Student: What is the target, and where does the binder sit?

Tutor: It is ureidoglycolate hydrolase from Bacillota, possibly just one domain of it. The binder, a nanobody, covers several strands and neighbouring loops that mix aromatic, polar and charged side chains. Every structure and outcome here is computed, and no binding has been measured.

Student: The target sequence is: MEPTALKKRIIQNINSDNFGKYGTVIEFTPGYREDFEIRVRQNDGGWRLAVFRVPNRTAQLMENHPNTKESFEPLQGTVLLIVAENSYPGQFEAFLLDKPVCLHEGVWHQVLALSVEAQVKIVENLEVRTEFHYFERDIEPIII

The starting nanobody, numbered sequentially rather than by an antibody scheme, is: EVQLVESGGGLVQAGGSLRLSCVASGIISITYFMAWYRQPPGNERDWVATIYAHSKAYADSVKGRFTVSRDNAKNTLYLQMNSLEPEDTATYYCWDFTRKIWGQGTLVTVSS

The predicted pose of the binder on its target:
């Protein structure tokens, strides 16, 4: 039986090189010359636009939505975004939510407040299915 | 002292509906991370539904029939149970994942 070891994750800044397998970074593609670039689109179905006050400072679980992409845009405060590929929930990475992103369908994710107040804007399908992955031990940010 | 108190249980015929409530007492409010469990007679507690902030998930056996919700103004967690079946007979408990406390339970009996 393999012993359970805590693996620390370095908190990363978001860029196209490190975030692409989790979602689209909502910024111009390098070298794009026009003033308007569609980065994510969905042809069918209703959508909703929401604001979310992030209540948790640790992550007890991640969630995924097999039927919708989900954008996160930082609005206020400092937010940590935890993500993992659908097949590997235990291999999560941590990012400062310092740019707007739109997660692919099925990506495991959770947000945490790193500041007293933290708010994000969310866009996703009107109807959302949710699955949970519970951590054996809460994930928390630490100062080294 | 924080207590969770469930209510709304009772006897109902198959196909009927009930709404369970869970209220936190004292100064403390219902948290963002709550769940409903149920314990059928002579069995262990089974997970029914979880609400985590705005997100909800359900056990397969209740999907489409049960809905969990939270009313922050009333400081109340709800479980709306529709299309009840005899297999739904159990004592239903609310669980606070943040404080790690159980409610006292409310009995639901679904007759044929």
């Amino acid at each position: 039986m393999e012993p359970t070891a805590l693996k620390k994750r370095i908190i990363q800044n978001i860029n196209s090189d490190n975030f692409g397998k989790y979602g689209t970074v909502i910024e111009f593609t390098p070298g794009y010359r026009e003033d308007f670039e569609i980065r994510v689109r969905q042809n069918d179905g209703g959508w909703r636009l929401a604001v979310f006050r992030v209540p948790n400072r640790t992550a007890q679980l991640m969630e995924n939505h097999p039927n919708t992409k989900e954008s996160f845009e930082p609005l206020q405060g400092t937010v940590l975004l935890i993500v993992a590929e659908n097949s590997y929930p235990g291999q999560f990475e941590a990012f400062l939510l310092d740019k707007p992103v739109c997660l692919h369908e099925g990506v495991w994710h959770q947000v945490l407040a790193l500041s007293v107040e933290a708010q994000v804007k969310i866009v996703e399908n009107l109807e959302v299915r949710t699955e949970f992955h519970y951590f054996e031990r809460d994930i928390e940010p630490i100062i080294i | 002292e924080v207590q969770l108190v469930e209510s709304g249980g009772g006897l109902v015929q198959a196909g009927g509906s009930l709404r369970l409530s869970c209220v936190a007492s004292g100064i403390i409010s219902i948290t963002y991370f709550m769940a409903w469990y149920r314990q059928p007679p002579g069995n262990e507690r089974d997970w029914v539904a979880t609400i985590y902030a705005h997100s909800k998930a359900y056990a397969d056996s209740v999907k489409g029939r049960f809905t969990v919700s939270r009313d922050n103004a009333k400081n109340t967690l709800y479980l709306q149970m529709n299309s009840l079946e005899p297999e739904d007979t159990a004592t239903y408990y609310c669980w606070d994942f943040t404080r790690k406390i159980w409610g006292q339970g409310t009995l639901v009996t679904v007759s044929s």

In CDR2, the binder's Ala57 rests against the target's Phe132. What does A57Y do?

Tutor: Predicted affinity falls sharply, and the model cannot place the nanobody with confidence. There is probably too little room for a ring beside Phe132. The starting design remains the parent, the best so far, on which each variant is built.

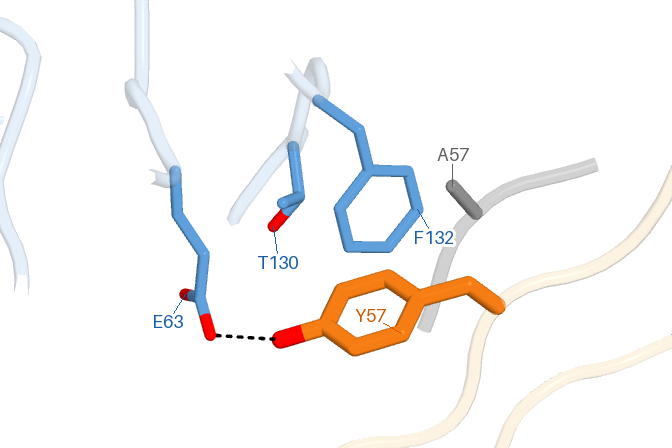
A57Y near the target's Glu63, Thr130 and Phe132, with the old side chain gray, the new one orange and target residues blue. Throughout, dashed lines are the polar contacts of just the one model drawn; the text counts only contacts that most of the models share.

Student: Phe33, in CDR1, lies against the target's Gln60, Leu61 and Tyr134. What about F33N?

Tutor: It ranks higher and becomes the parent. Asn33 hydrogen-bonds to Gln60, while the binder's Tyr52 switches its hydrogen bond from Gln60 to the target's Gln110. A small amide may suit this partly polar spot and let its neighbours settle.

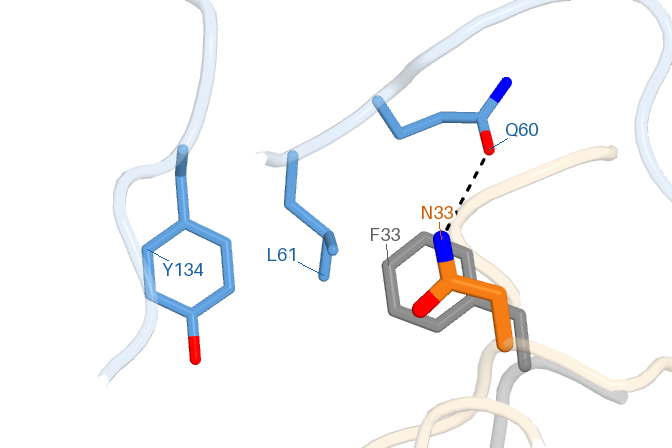
F33N with the target's Gln60, Leu61 and Tyr134.

Student: Ser55, in CDR2, hydrogen-bonds to the target's Glu63 and touches Thr130 and Phe132, which Ala57 also meets. How does S55R + A57G fare?

Tutor: It ranks about level, so the parent stays. Arg55 forms salt bridges with the target's Glu63, Glu70 and Glu124 and a hydrogen bond to His65, but comes close to the target's positive Arg48. Gly57 only grazes the surface. Gains and losses may cancel.

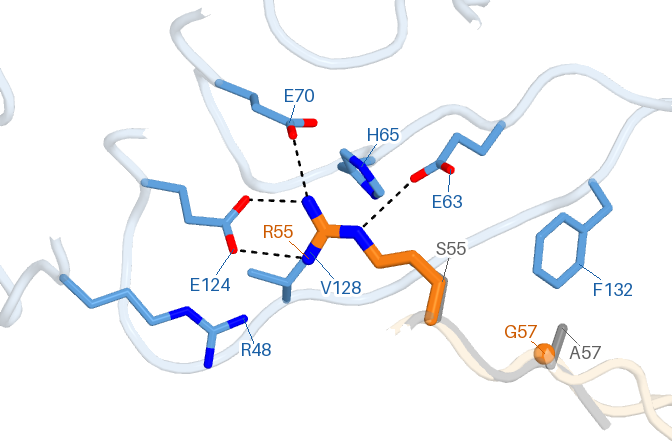
S55R + A57G with the target's Arg48, Glu63, His65, Glu70, Glu124 and Phe132.

Student: The binder's Tyr32 contacts the target's Pro55 and Asn56. Its Tyr52 hydrogen-bonds to Asn56 and Gln110 and leans on Leu61, Glu63 and Phe132. What happens with Y32W + Y52R?

Tutor: The predicted effect is strongly negative, and no reliable binding arrangement emerges. Tryptophan could crowd the target's loop, or arginine could be a poor substitute for the ring, but the pair does not separate these possibilities.

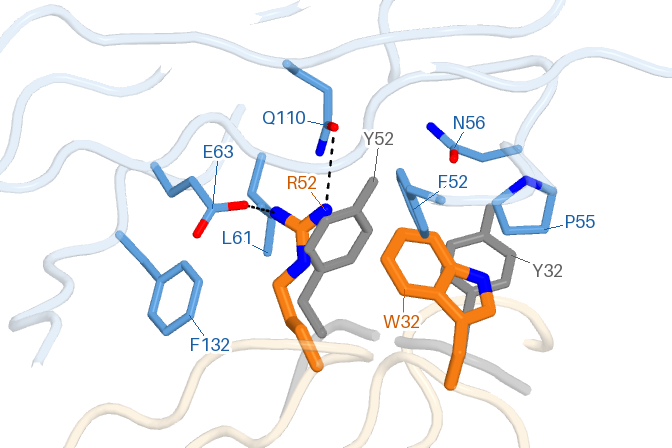
Y32W + Y52R with the target's Pro55, Asn56, Leu61, Gln110 and Phe132.

Student: And S55R alone, replacing the serine that bonds to the target's Glu63?

Tutor: Predicted affinity hardly moves, and the parent keeps serine. The same salt bridges appear, so the glycine was apparently not hiding a benefit. Repulsion from Arg48 and the cost of stripping water from charges may offset the attraction.

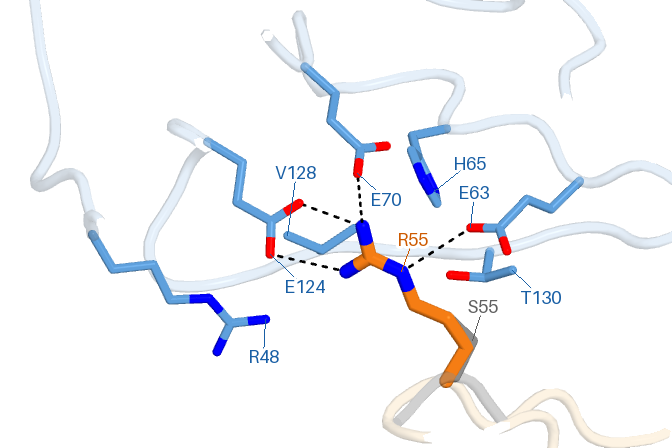
S55R among the target's Arg48, Glu63, His65, Glu70 and Glu124.

Student: Y32A + N33W replaces the CDR1 residues that meet the target's Pro55, Asn56 and Gln60. What follows?

Tutor: This variant is far less likely to bind, by the model, and its position on the target is uncertain. Losing the tyrosine's contact could matter, as could swapping a small hydrogen-bonding group for a bulky ring.

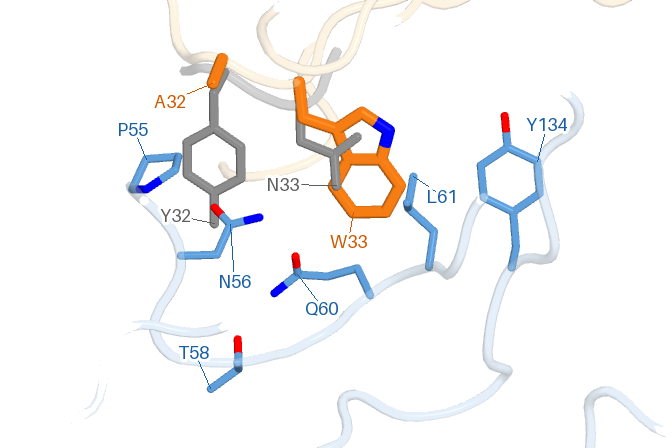
Y32A + N33W with the target's Pro55, Asn56, Gln60 and Tyr134.

Student: Thr98, in CDR3, only brushes the target's Gln60. What does T98L do?

Tutor: It is predicted to strengthen binding and is carried forward. Leu98 makes only faint contact with the target's Thr58 and Gln60, so the contacts do not explain the gain.

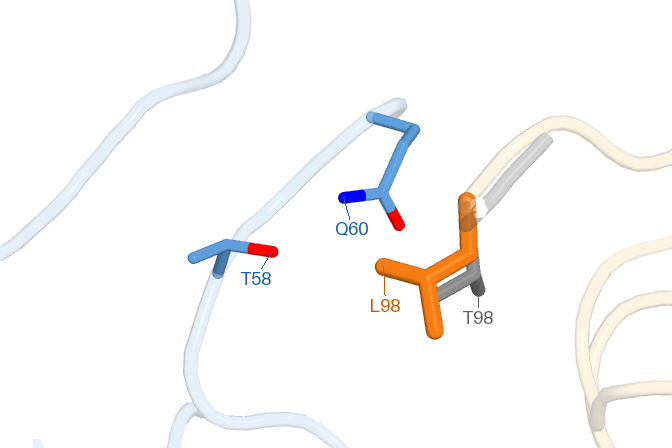
T98L beside the target's Thr58 and Gln60.

Student: What about Y52I, at the tyrosine that bonds to the target's Asn56 and Gln110?

Tutor: It ranks far lower. Ile52 still touches Leu61, Glu63 and Phe132, but those hydrogen bonds are gone. Hydrophobic contact alone seems insufficient here, where tyrosine offers both a ring and a hydroxyl.

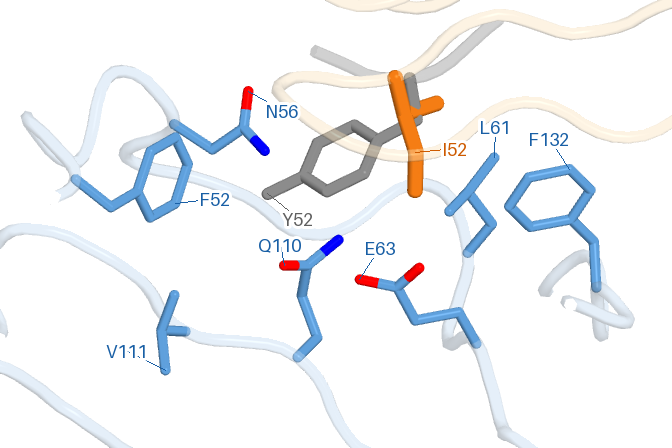
Y52I with the target's Asn56, Leu61, Glu63, Gln110 and Phe132.

Student: Asn33 has its hydrogen bond to the target's Gln60. How does N33K compare?

Tutor: Predicted affinity drops steeply, with no trustworthy pose. Lysine can donate hydrogen bonds too, but it is long and charged. Together with the phenylalanine result, this suggests the spot prefers something compact, polar and neutral.

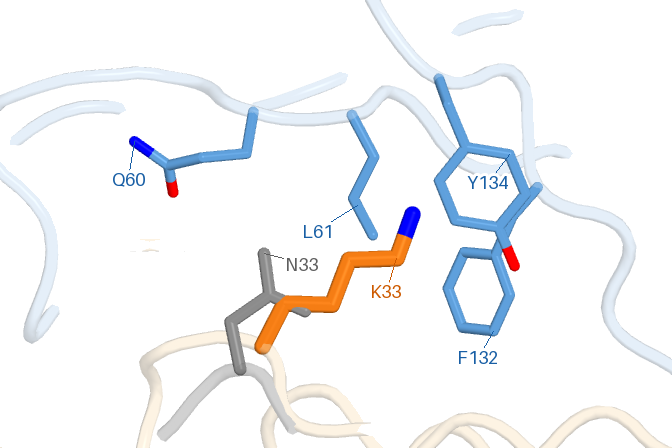
N33K laid onto the parent's pose, with the target's Gln60, Leu61, Phe132 and Tyr134.

Student: In CDR3, Phe97 sits against the target's Gln60 and Tyr134, and Leu98 skims Thr58 and Gln60. What about F97K + L98Y?

Tutor: The pair is predicted to weaken binding greatly, and the model finds no convincing placement. Removing the ring next to Tyr134 is one plausible cause and extra bulk at 98 is another.

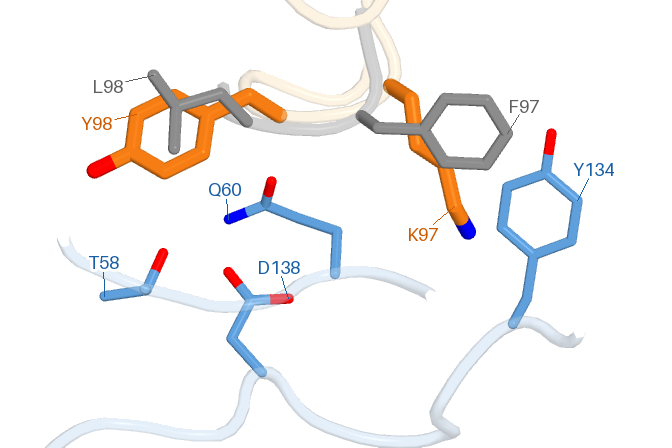
F97K + L98Y with the target's Thr58, Gln60, Tyr134 and Asp138.

Student: Ala53, in CDR2, touches the target's Phe52. What is the effect of A53E?

Tutor: The predicted effect is negative. Glu53 still touches Phe52 but gains no salt bridge or hydrogen bond, so its charge probably sits uncompensated against a nonpolar patch.

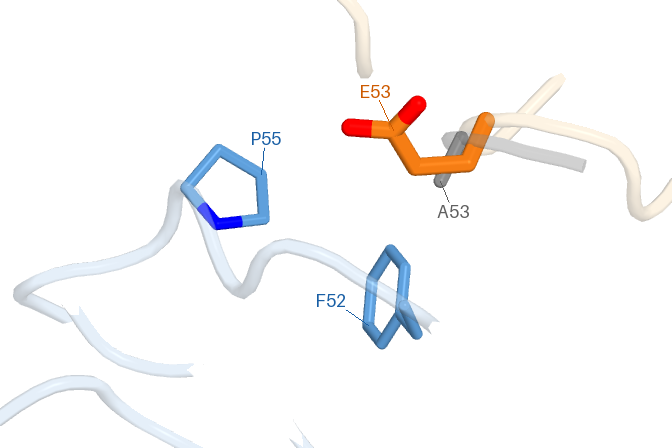
A53E beside the target's Phe52 and Pro55.

Student: Leu98 lies at the edge of the target's Thr58 and Gln60. And L98I?

Tutor: The ranking is essentially unchanged, so leucine stays. Ile98 fits more closely against Gln60, but these similar hydrophobic side chains seem interchangeable here.

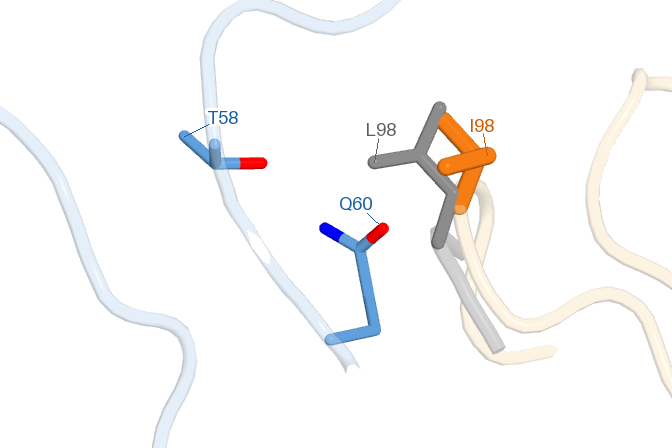
L98I beside the target's Thr58 and Gln60.

Student: A53F + S55R changes the alanine on the target's Phe52 and the serine bonded to Glu63. How does it do?

Tutor: Predicted affinity rises, making this the new parent. Phe53 covers the target's Phe52 and Pro55, while Arg55 pairs with the glutamates and contacts His65, Thr130 and Phe132. Since S55R alone was neutral, the gain may come from the added nonpolar contact or from both changes cooperating. No variant tests A53F alone.

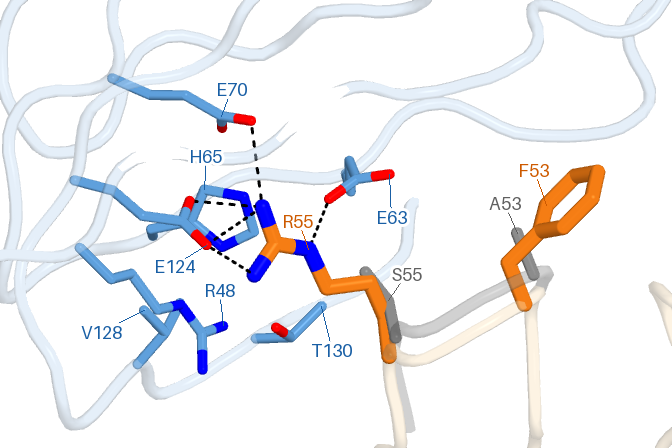
A53F + S55R with the target's Arg48, Glu63, His65, Glu70 and Glu124.

Student: Lys56, in CDR2, has only glancing contact with the target's Thr130 and Phe132. What does K56T do?

Tutor: It makes no clear predicted difference and is not kept. Thr56 is just as peripheral, so this side chain probably contributes little.

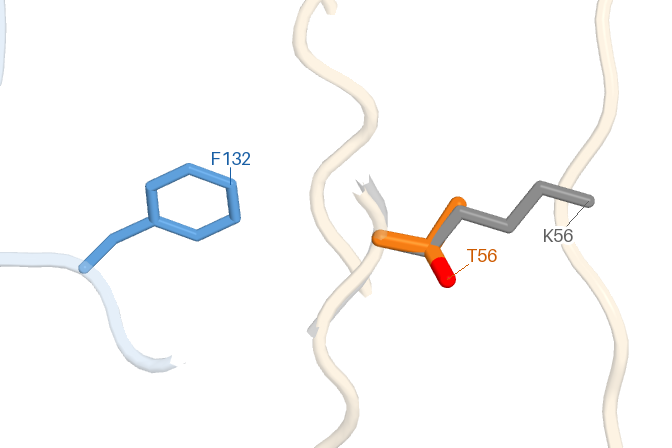
K56T near the target's Phe132.

Student: What about F97H, at the ring touching the target's Gln60 and Tyr134?

Tutor: It ranks alongside the parent, which keeps phenylalanine. His97 gives up Gln60 but stays against Tyr134 and hydrogen-bonds to it, while the binder's Tyr32 bonds to Gln60. Either ring appears to serve.

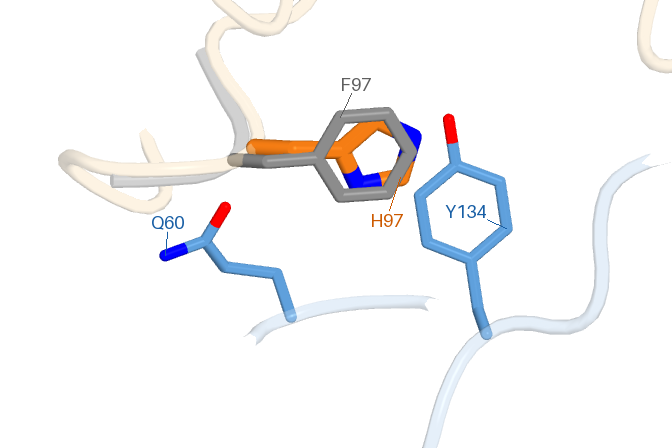
F97H with the target's Gln60 and Tyr134.

Student: And A57G alone, trimming the methyl group that meets the target's Phe132?

Tutor: The predicted effect is neutral, and alanine stays. Gly57 scarcely reaches Thr130 and Phe132. Given the tyrosine result, being small seems to matter more here than making contact.

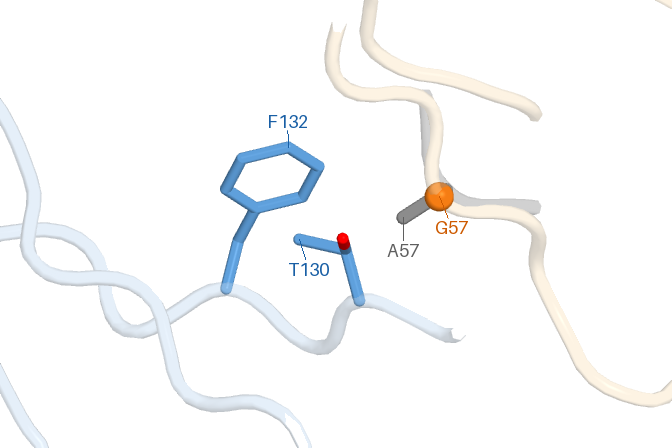
A57G near the target's Thr130 and Phe132.

Student: Arg55 engages the target's Glu63, Glu70, Glu124 and His65, close to Arg48. What happens with R55T?

Tutor: The nanobody is much less likely to bind, by the model. Thr55 keeps Thr130 and Phe132 but loses the salt bridges and the His65 bond. Yet serine matched arginine in an earlier parent. Perhaps threonine fails to replace serine's bond to Glu63, or arginine matters more once the binder has Phe53.

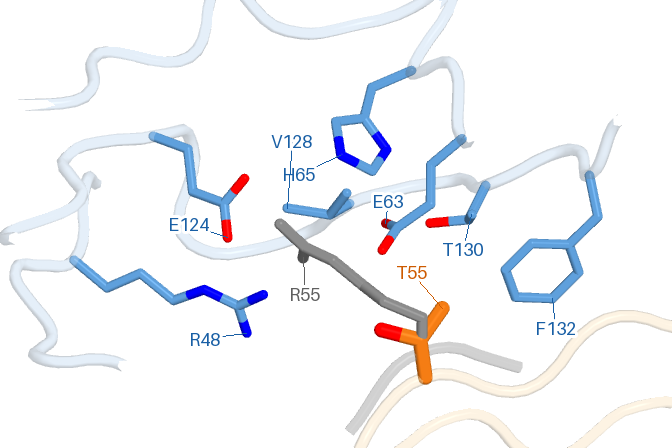
R55T with the target's Arg48, Glu63, His65, Glu124, Thr130 and Phe132.

Student: The binder's Phe53 lies on the target's Phe52 and Pro55. What about F53L?

Tutor: Predicted affinity holds steady, so the parent is unchanged. Leu53 covers the same residues, suggesting that a sizeable hydrophobic group suffices, aromatic or not. Nearby, the binder's Tyr32 and Tyr52 gain hydrogen bonds to Asn56, while Asn33 loses its bond to Gln60.

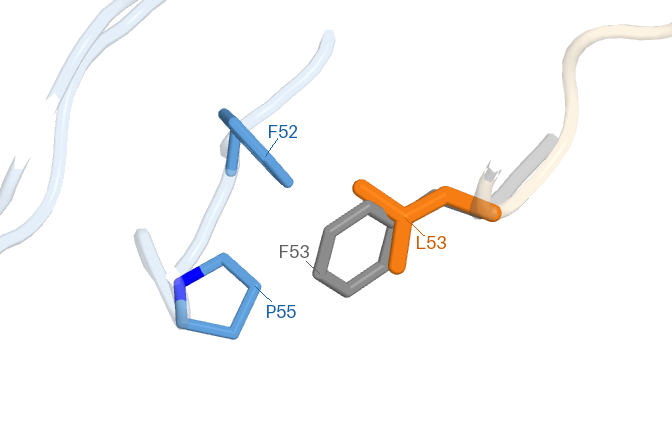
F53L against the target's Phe52 and Pro55.

Student: Which design is best overall?

Tutor: The one carrying F33N + A53F + S55R + T98L. It ranks far above the start, and its predicted interface is confident.

Its sequence is: EVQLVESGGGLVQAGGSLRLSCVASGIISITYNMAWYRQPPGNERDWVATIYFHRKAYADSVKGRFTVSRDNAKNTLYLQMNSLEPEDTATYYCWDFLRKIWGQGTLVTVSS

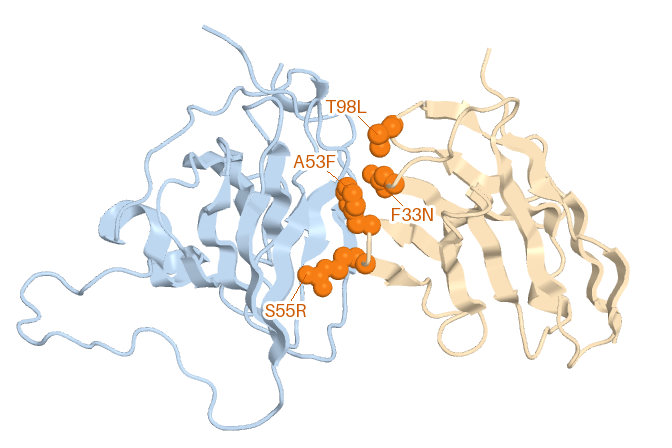
The whole final complex, with the target pale blue, the binder pale orange and side chains that differ from the start as orange spheres.

Student: So what does this target want from a binder?

Tutor: The predictions favor an interface centred on CDR2. That means tyrosine at 52, lying on the target's Leu61 and Phe132 and bonding to Gln110, and phenylalanine or leucine at 53, over the target's Phe52 and Pro55. Alongside that hydrophobic group they favor arginine at 55, reaching Glu63, Glu70 and Glu124. Position 57 does best small.

Elsewhere on the binder they favor asparagine at 33, facing Gln60, and leucine or isoleucine at 98, and accept phenylalanine or histidine at 97, against Tyr134. The binder's Trp47 and Thr50 also bond to Tyr134, and its Lys100 pairs with the target's Asp138, though no variant tests these. Tyr32 is never changed alone, so keeping it is the cautious choice.

The predictions argue against a bulky ring at 57, lysine at 33, isoleucine at 52, an acid at 53, and threonine in place of Arg55.